# Side chains at the interface of a nanobody and a BrnT toxin

Target, a BrnT family toxin from Pseudomonadota: MRSSGFDWDAGNWPKCGKHGVSRQDIEALFDSVVTIVPAPERMRNEVRYIAVGANADQRNILVVFTFRQGGEGRAPLIRPISARYMREKERRYLEEEIARSQNR

Starting nanobody: QVQLQESGGGLVQAGGSLRLSCTASGRTLSLYIVGWFRQAPGKEREFVATVIWGTGVTDYADSVKGRFTISRDNAKNTVYLQMNSLKPEDTAVYYCAALDIRFSIKLEYFDYWGQGTQVTVSS

Structure prediction before any mutation:
């Protein structure tokens, strides 16, 4: 299986980093152990996910992302949409989604 | 947690077509990557095609690109592999497989496997 790459362009950067999470920390998150849950639908026709894990400073970050079709002959790309340090509201949503997944 | 059942294998002449199906039960597939692998006698199991269920994004092995098409039917919880322009080299047992993205984002770690369906391409 080919490893995943990232889809960055003017549509998502620097916007994705506006809450202070670096591009490097976003990318490194996907090389580590992460928890992924579905994101609440906020945009028409786009399925999004939430990835959560710790950055190098041991702070939990939350990245909303989707997948995009890779170029010719290439594996799918991860497209980060937004990133921030986790707040209580996101922690609760994550806990509820994990519980829901374990029931089925 | 998810059970996979393949069907649609058989014997076909070179140049022909065949459509495989894989129906999932136990869970909805919205958080899964689902795909097809194959294993010919005496060879390692190899990647054929995948679809990321939630987004519809696909990937193909170079050896099948342009000839095979993966698709999904959300209502039936079913993934298909349409195989066209078949070659004797496509002869293998074809396995449906699923990856739960909650536990790995690395697309190389599939955890759930069907029992396989035989595809034989005669020359």
């Amino acid at each position: 299986m080919r490893s995943s790459g990232f889809d960055w362009d003017a549509g998502n950067w620097p916007k994705c980093g506006k809450h202070g999470v670096s591009r490097q920390d976003i990318e490194a998150l996907f090389d580590s152990v992460v928890t992924i849950v579905p994101a609440p639908e906020r945009m028409r026709n786009e399925v999004r996910y939430i990835a959560v894990g710790a950055n190098a400073d041991q702070r939990n970050i939350l990245v909303v992302f989707t997948f995009r079709q890779g170029g010719e002959g290439r594996a799918p790309l991860i497209r980060p949409i937004s990133a921030r340090y986790m707040r209580e509201k996101e922690r609760r949503y994550l806990e509820e989604e994990i519980a829901r997944s374990q029931n089925r | 947690q998810v059970q996979l059942q393949e069907s649609g294998g058989g014997l076909v002449q070179a140049g022909g077509s065949l459509r495989l199906s894989c129906t999932a039960s136990g869970r909805t597939l919205s958080l899964y990557i689902v795909g097809w692998f194959r294993q010919a006698p005496g060879k390692e199991r190899e990647f054929v095609a995948t679809v990321i269920w939630g987004t519809g994004v696909t990937d193909y092995a170079d050896s099948v690109k342009g000839r095979f098409t993966i698709s999904r039917d959300n209502a039936k919880n079913t993934v298909y592999l349409q195989m066209n322009s078949l070659k004797p080299e496509d002869t293998a047992v074809y396995y449906c497989a699923a990856l739960d993205i909650r536990f790995s984002i690395k697309l190389e770690y599939f955890d759930y496997w069907g029992q396989g369906t035989q595809v034989t391409v005669s020359s």

The site centred on target strands carrying Ile36, Pro38, Tyr49, Phe67 to Gln69 and Pro76, and extended to Met1, Arg2, Ser101 and Arg104. All three of the nanobody's binding loops (CDRs) touched it.

Nothing was measured: every structure and binding effect here is a computational prediction. Numbering is sequential along each chain and follows no antibody scheme. Substituted residues always belong to the binder, and their contact partners to the target.

## 1. Leu31→Met

Leu31, in CDR1, packed against the target's Pro38 and Tyr49. With methionine, predicted affinity increased over the starting design, and the substitution was kept. Met31 retained both contacts and added Ile36 and Val37, so its longer, flexible chain probably covered this hydrophobic patch better. Elsewhere, binder Lys65 gained a hydrogen bond to the Gly73 backbone, and binder Ile105 reached Ile78.

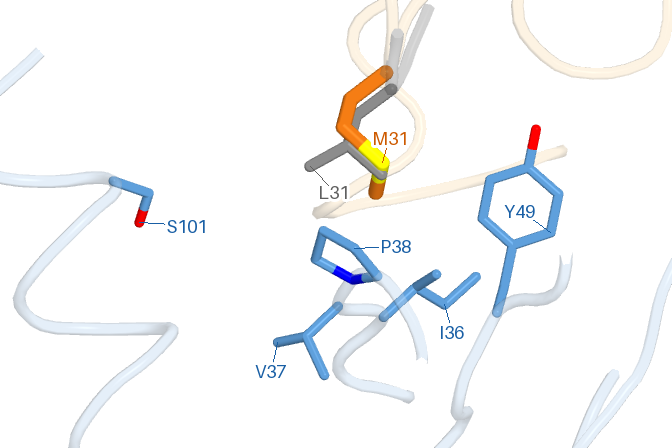
Leu31→Met beside Ile36, Val37, Pro38 and Tyr49, with the old side chain gray, the new one orange and target residues blue. Dashes in these pictures mark polar contacts in a single prediction; the text follows the consensus of the predictions, so the two can differ.

## 2. Lys106→Arg

Lys106, in CDR3, grazed Met1, Phe30 and Asp31. Relative to the best design so far, the arginine variant was predicted to bind about the same and was set aside. Arg106 made no stable contact, suggesting that either positive side chain contributed little.

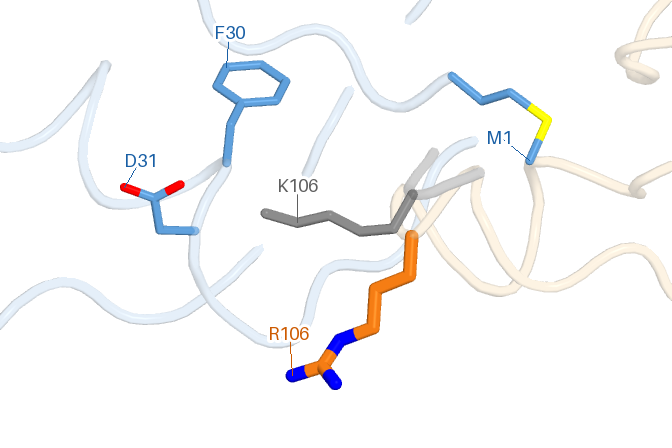
Lys106→Arg near the target's Met1, Phe30 and Asp31.

## 3. Ser30→Glu

Ser30, in CDR1, only brushed Tyr49. The glutamate variant was predicted to enhance affinity and became the best design so far. Glu30 touched Tyr49 just as lightly, so the contacts did not explain the gain.

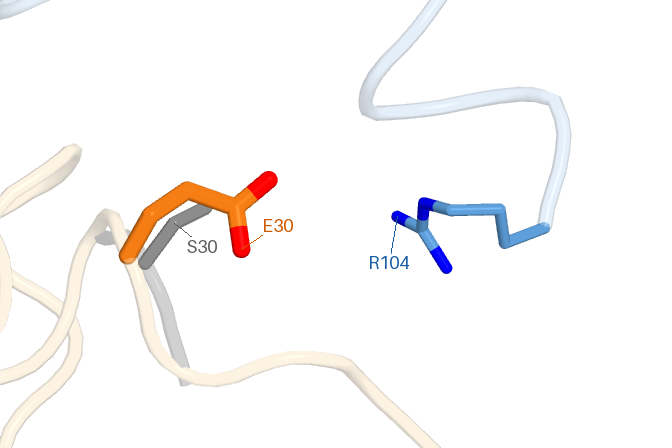
Ser30→Glu with the target's Arg104.

## 4. Gly54→Thr

Gly54, in CDR2, lay in faint contact with Val47 and Tyr49. For predicted binding, threonine was strongly detrimental. It packed on Val47 and hydrogen-bonded to Tyr49, but binder Thr55 lost its packing on Tyr49. The loop may have needed glycine's small size or backbone freedom.

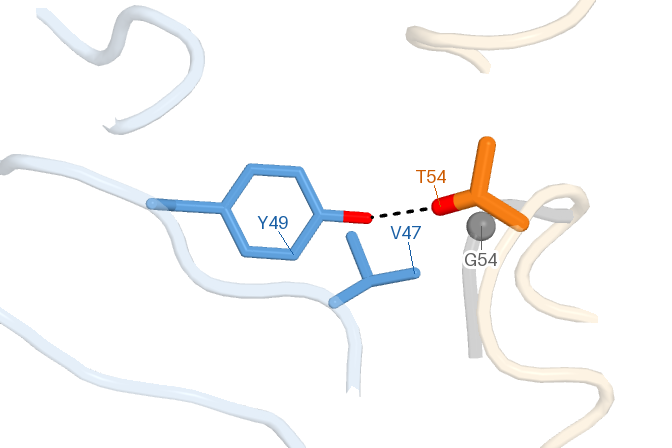
Gly54→Thr beside the target's Val47 and Tyr49.

## 5. Ile52→Tyr

Ile52, in CDR2, rested on Phe67 and Pro76. Predicted affinity fell sharply with tyrosine. No reliable binding pose emerged, perhaps because the ring was too large for the space.

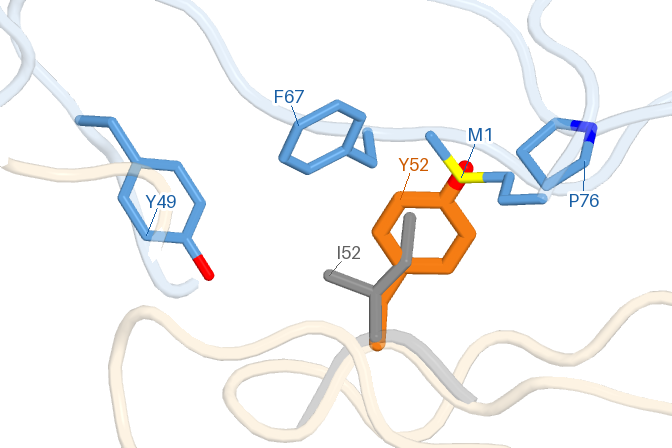
Ile52→Tyr, overlaid on the earlier design's pose, with the target's Met1, Tyr49, Phe67 and Pro76.

## 6. Ile52→Leu

The same isoleucine, lying against Phe67 and Pro76, was exchanged for its isomer. The variant was expected to bind far worse than the best design so far. Leu52 kept Phe67 but lost Pro76, and binder Thr55 lost Phe67, although binder Thr58 added a hydrogen bond to Gln69. Together with the tyrosine result, this suggested that shape mattered here as well as hydrophobicity.

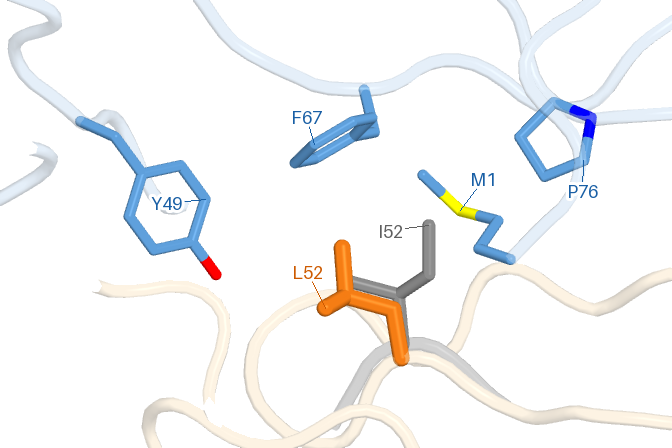
Ile52→Leu with the target's Met1, Tyr49, Phe67 and Pro76.

## 7. Val57→Tyr

Val57, in CDR2, packed against Phe67, Arg68, Gln69 and Pro76. The tyrosine variant was predicted to lower affinity greatly. It kept those partners, and binder Arg102 gained a hydrogen bond to Ser101, but binder Thr55 came away from Tyr49. The bulky ring may have displaced the loop.

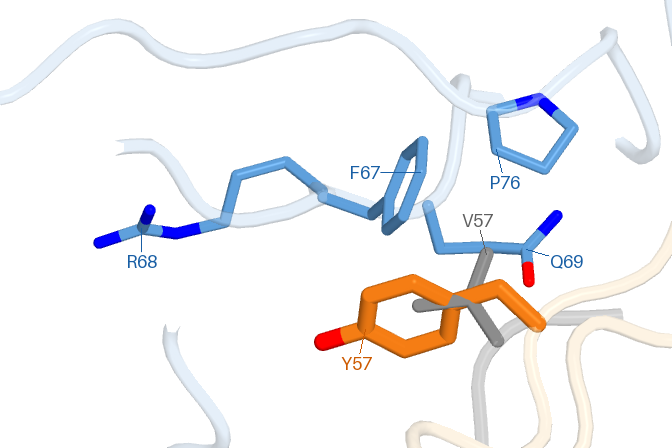
Val57→Tyr against the target's Phe67, Arg68, Gln69 and Pro76.

## 8. Gly54→Pro

Gly54, lightly touching Val47 and Tyr49, was next replaced by proline. For modelled binding, this was very harmful, and no dependable pose was found. Proline restricts the backbone, as threonine does less severely, so both results fitted a loop that needed glycine.

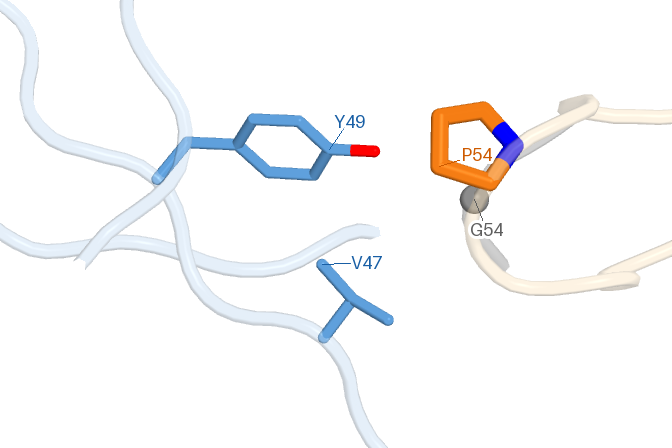
Gly54→Pro near the target's Val47 and Tyr49.

## 9. Thr58→Asp

Thr58, in CDR2, hydrogen-bonded to Gln69 through its backbone. Computed affinity decreased with aspartate. Asp58 kept that bond and added another to Gln69, so the contacts left the loss unexplained.

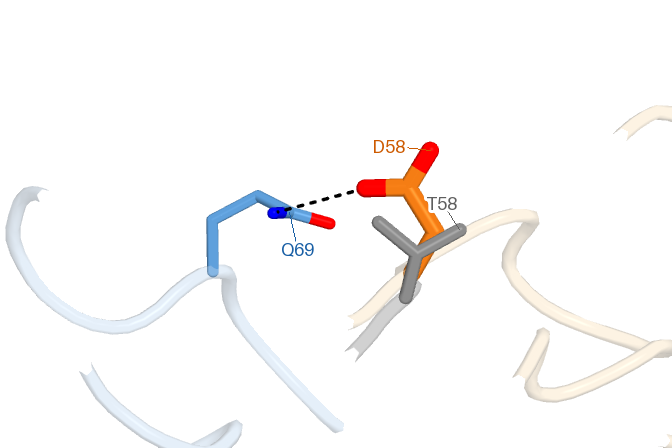
Thr58→Asp beside the target's Gln69.

## 10. Glu30→Ile

Glu30, adopted earlier, made only glancing contact with Tyr49. The isoleucine variant was predicted to bind worse than the best design so far. Ile30 packed on Val47 and made a backbone hydrogen bond to Tyr49. Binder Thr58 gained a bond to Gln69, while binder Thr55 lost Tyr49. Since glutamate also outdid serine, its charge may have helped.

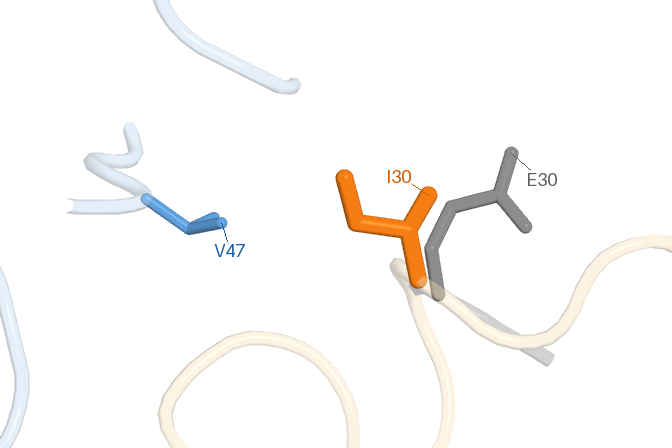
Glu30→Ile near the target's Val47.

## 11. Arg102→Trp

Arg102, in CDR3, shared a backbone-to-backbone hydrogen bond with Ile36. The tryptophan variant was modelled as strongly affinity-lowering. The ring packed on Thr35, Ile36, Val37, Ile98 and Ser101, and binder Thr58 gained a bond to Gln69, but the backbone bond to Ile36 disappeared. Making room for the ring probably pulled the backbone out of line.

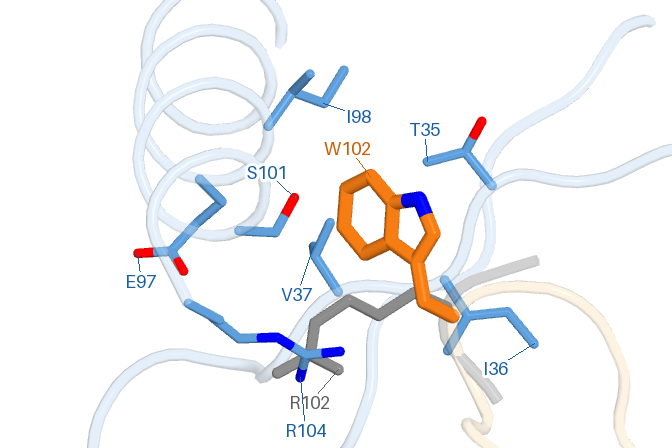
Arg102→Trp among the target's Thr35, Ile36, Val37, Ile98 and Ser101.

## 12. Asp59→Val

Asp59, in CDR2, formed a salt bridge with Arg2 and packed on Ala75 and Pro76. Valine was predicted to be highly detrimental to binding. It packed on Met1 and Pro76, and binder Ile105 reached Phe30, but these hydrophobic contacts apparently could not replace the charge pair.

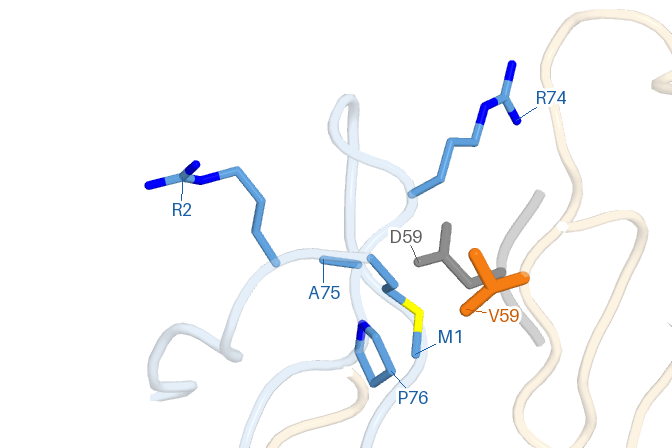
Asp59→Val with the target's Met1, Arg2, Ala75 and Pro76.

## 13. Ile101→Met

Ile101, in CDR3, lay against Tyr49. Predicted affinity was roughly maintained with methionine, and isoleucine stayed. Met101 touched both Tyr49 and Phe67, suggesting room for a longer hydrophobic chain but little reward for it.

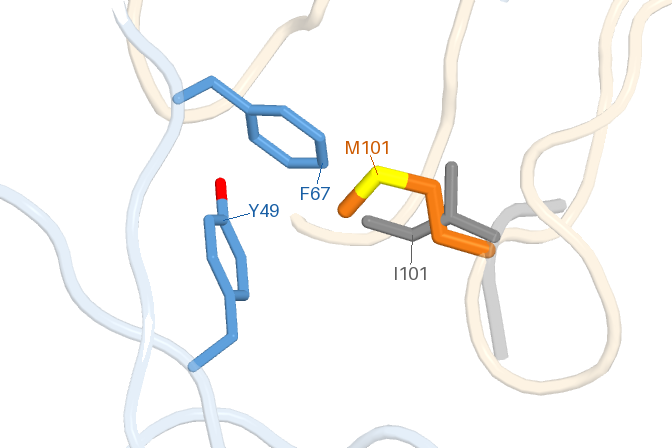
Ile101→Met beside the target's Tyr49 and Phe67.

## 14. Ile101→Val

The same isoleucine, packed on Tyr49, was shortened by one carbon. The variant was expected to bind much worse than the best design so far. It had no trustworthy pose. Because methionine was tolerated, valine may simply have been too short to reach Tyr49.

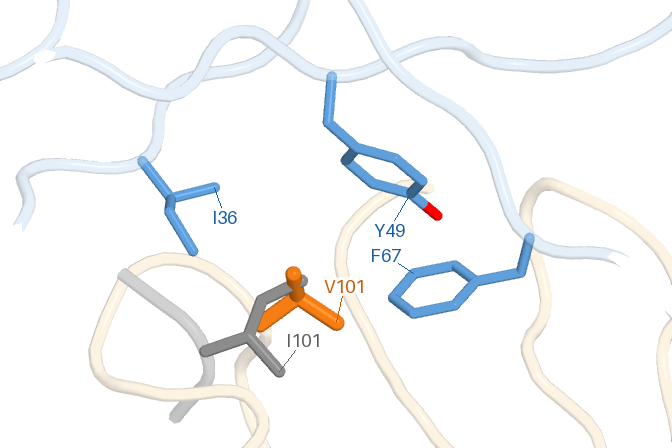
Ile101→Val near the target's Ile36, Tyr49 and Phe67.

## 15. Phe103→Met

Phe103, in CDR3, skimmed Val34. The methionine variant was predicted to preserve affinity and was not adopted. Met103 had no lasting contact, consistent with a position at the fringe of the interface.

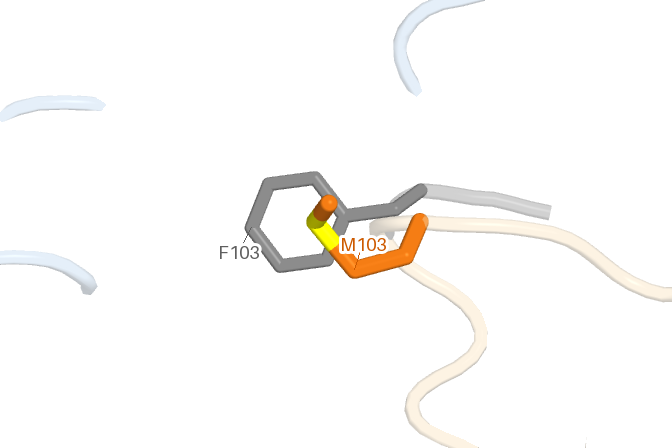
Phe103→Met, with no target residue close enough to draw.

## 16. Phe110→Val

Phe110, in CDR3, had packed on Met1 in the starting design but no longer made a stable contact. For predicted binding, valine was beneficial, and this variant became the best design so far. Val110 made no stable contact either. Binder Thr58 gained a hydrogen bond to Gln69, but so it had in several poorer variants, leaving the cause unclear.

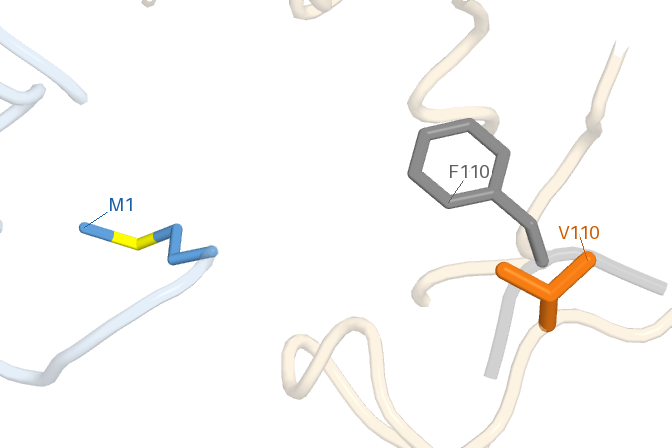
Phe110→Val with the target's Met1.

## 17. Thr58→His

Thr58 now hydrogen-bonded to Gln69 through both backbone and side chain. Modelled affinity held about steady with histidine, and threonine was retained. His58 kept both bonds and added packing on Gln69. Aspartate had bonded similarly yet fared worse, so the position may have preferred an uncharged side chain.

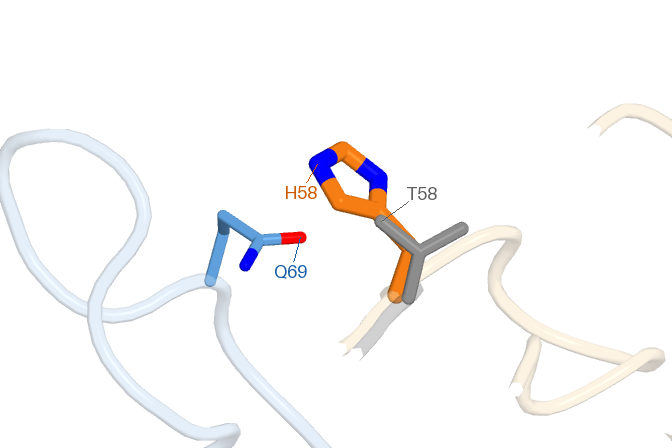
Thr58→His beside the target's Gln69.

## 18. Leu107→Arg

Leu107, in CDR3, packed on Met1 and Arg2 and made a backbone-to-backbone hydrogen bond with Met1. Relative to the best design so far, the arginine variant was predicted to bind worse. Those contacts survived, but the new positive charge sat close to Arg2 and probably repelled it.

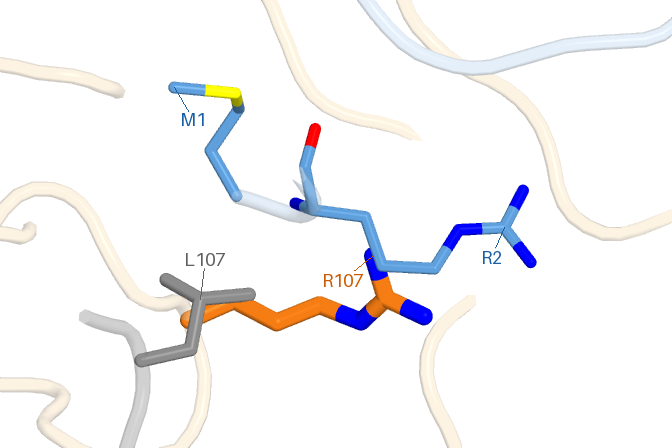
Leu107→Arg next to the target's Met1 and Arg2.

## 19. Asp59→Gly

Asp59, paired with Arg2 and packed on Ala75 and Pro76, had its side chain removed. The variant was computed to lower affinity severely. Gly59 only grazed Gly73, Arg74 and Pro76. The binder's Phe47 lost its packing on Arg2, its Tyr60 a backbone bond to Arg2, and its Ile105 a backbone bond to Met1. With the valine result, this suggested that the salt bridge anchored the target's N-terminus.

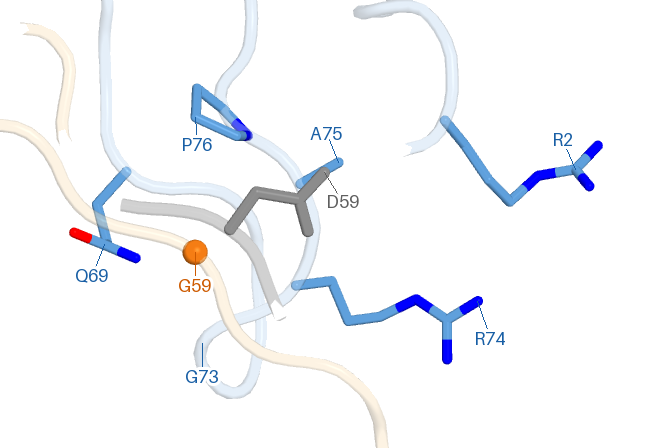
Asp59→Gly with the target's Arg2, Gly73, Arg74, Ala75 and Pro76.

## What the target wants from a binder

The best design overall combined Leu31→Met, Ser30→Glu and Phe110→Val. It had a confidently modelled interface and was predicted to bind far better than the starting nanobody.

Final sequence: QVQLQESGGGLVQAGGSLRLSCTASGRTLEMYIVGWFRQAPGKEREFVATVIWGTGVTDYADSVKGRFTISRDNAKNTVYLQMNSLKPEDTAVYYCAALDIRFSIKLEYVDYWGQGTQVTVSS

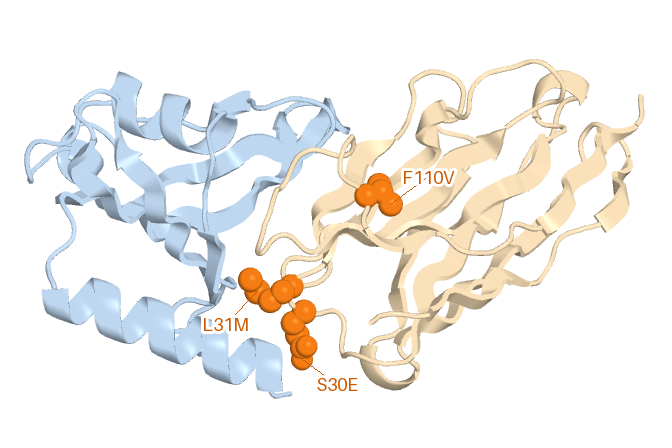
The final complex, with the target pale blue, the binder pale orange and side chains that differ from the start as orange spheres.

The predictions favored closely fitted hydrophobic side chains on the target's strands: binder Met31 across Ile36 to Pro38 and Tyr49, Ile52 and Val57 against Phe67 and Pro76, and isoleucine or methionine at binder position 101 against Tyr49. They also favored keeping binder Gly54 and the packing of its neighbor Thr55.

Among polar contacts, they favored binder Asp59 paired with Arg2, binder Arg102 with its backbone bond to Ile36, and threonine or histidine at binder position 58 facing Gln69. Binder Glu30 and Val110 helped for reasons the contacts did not reveal, while positions 103 and 106 tolerated the substitutions tried.

The predictions argued against large rings at binder positions 52, 57 and 102, leucine at 52, valine at 101, aspartate at 58, and a positive charge at 107 beside the target's Arg2. Extra contacts were repeatedly a poor trade when they disturbed existing ones.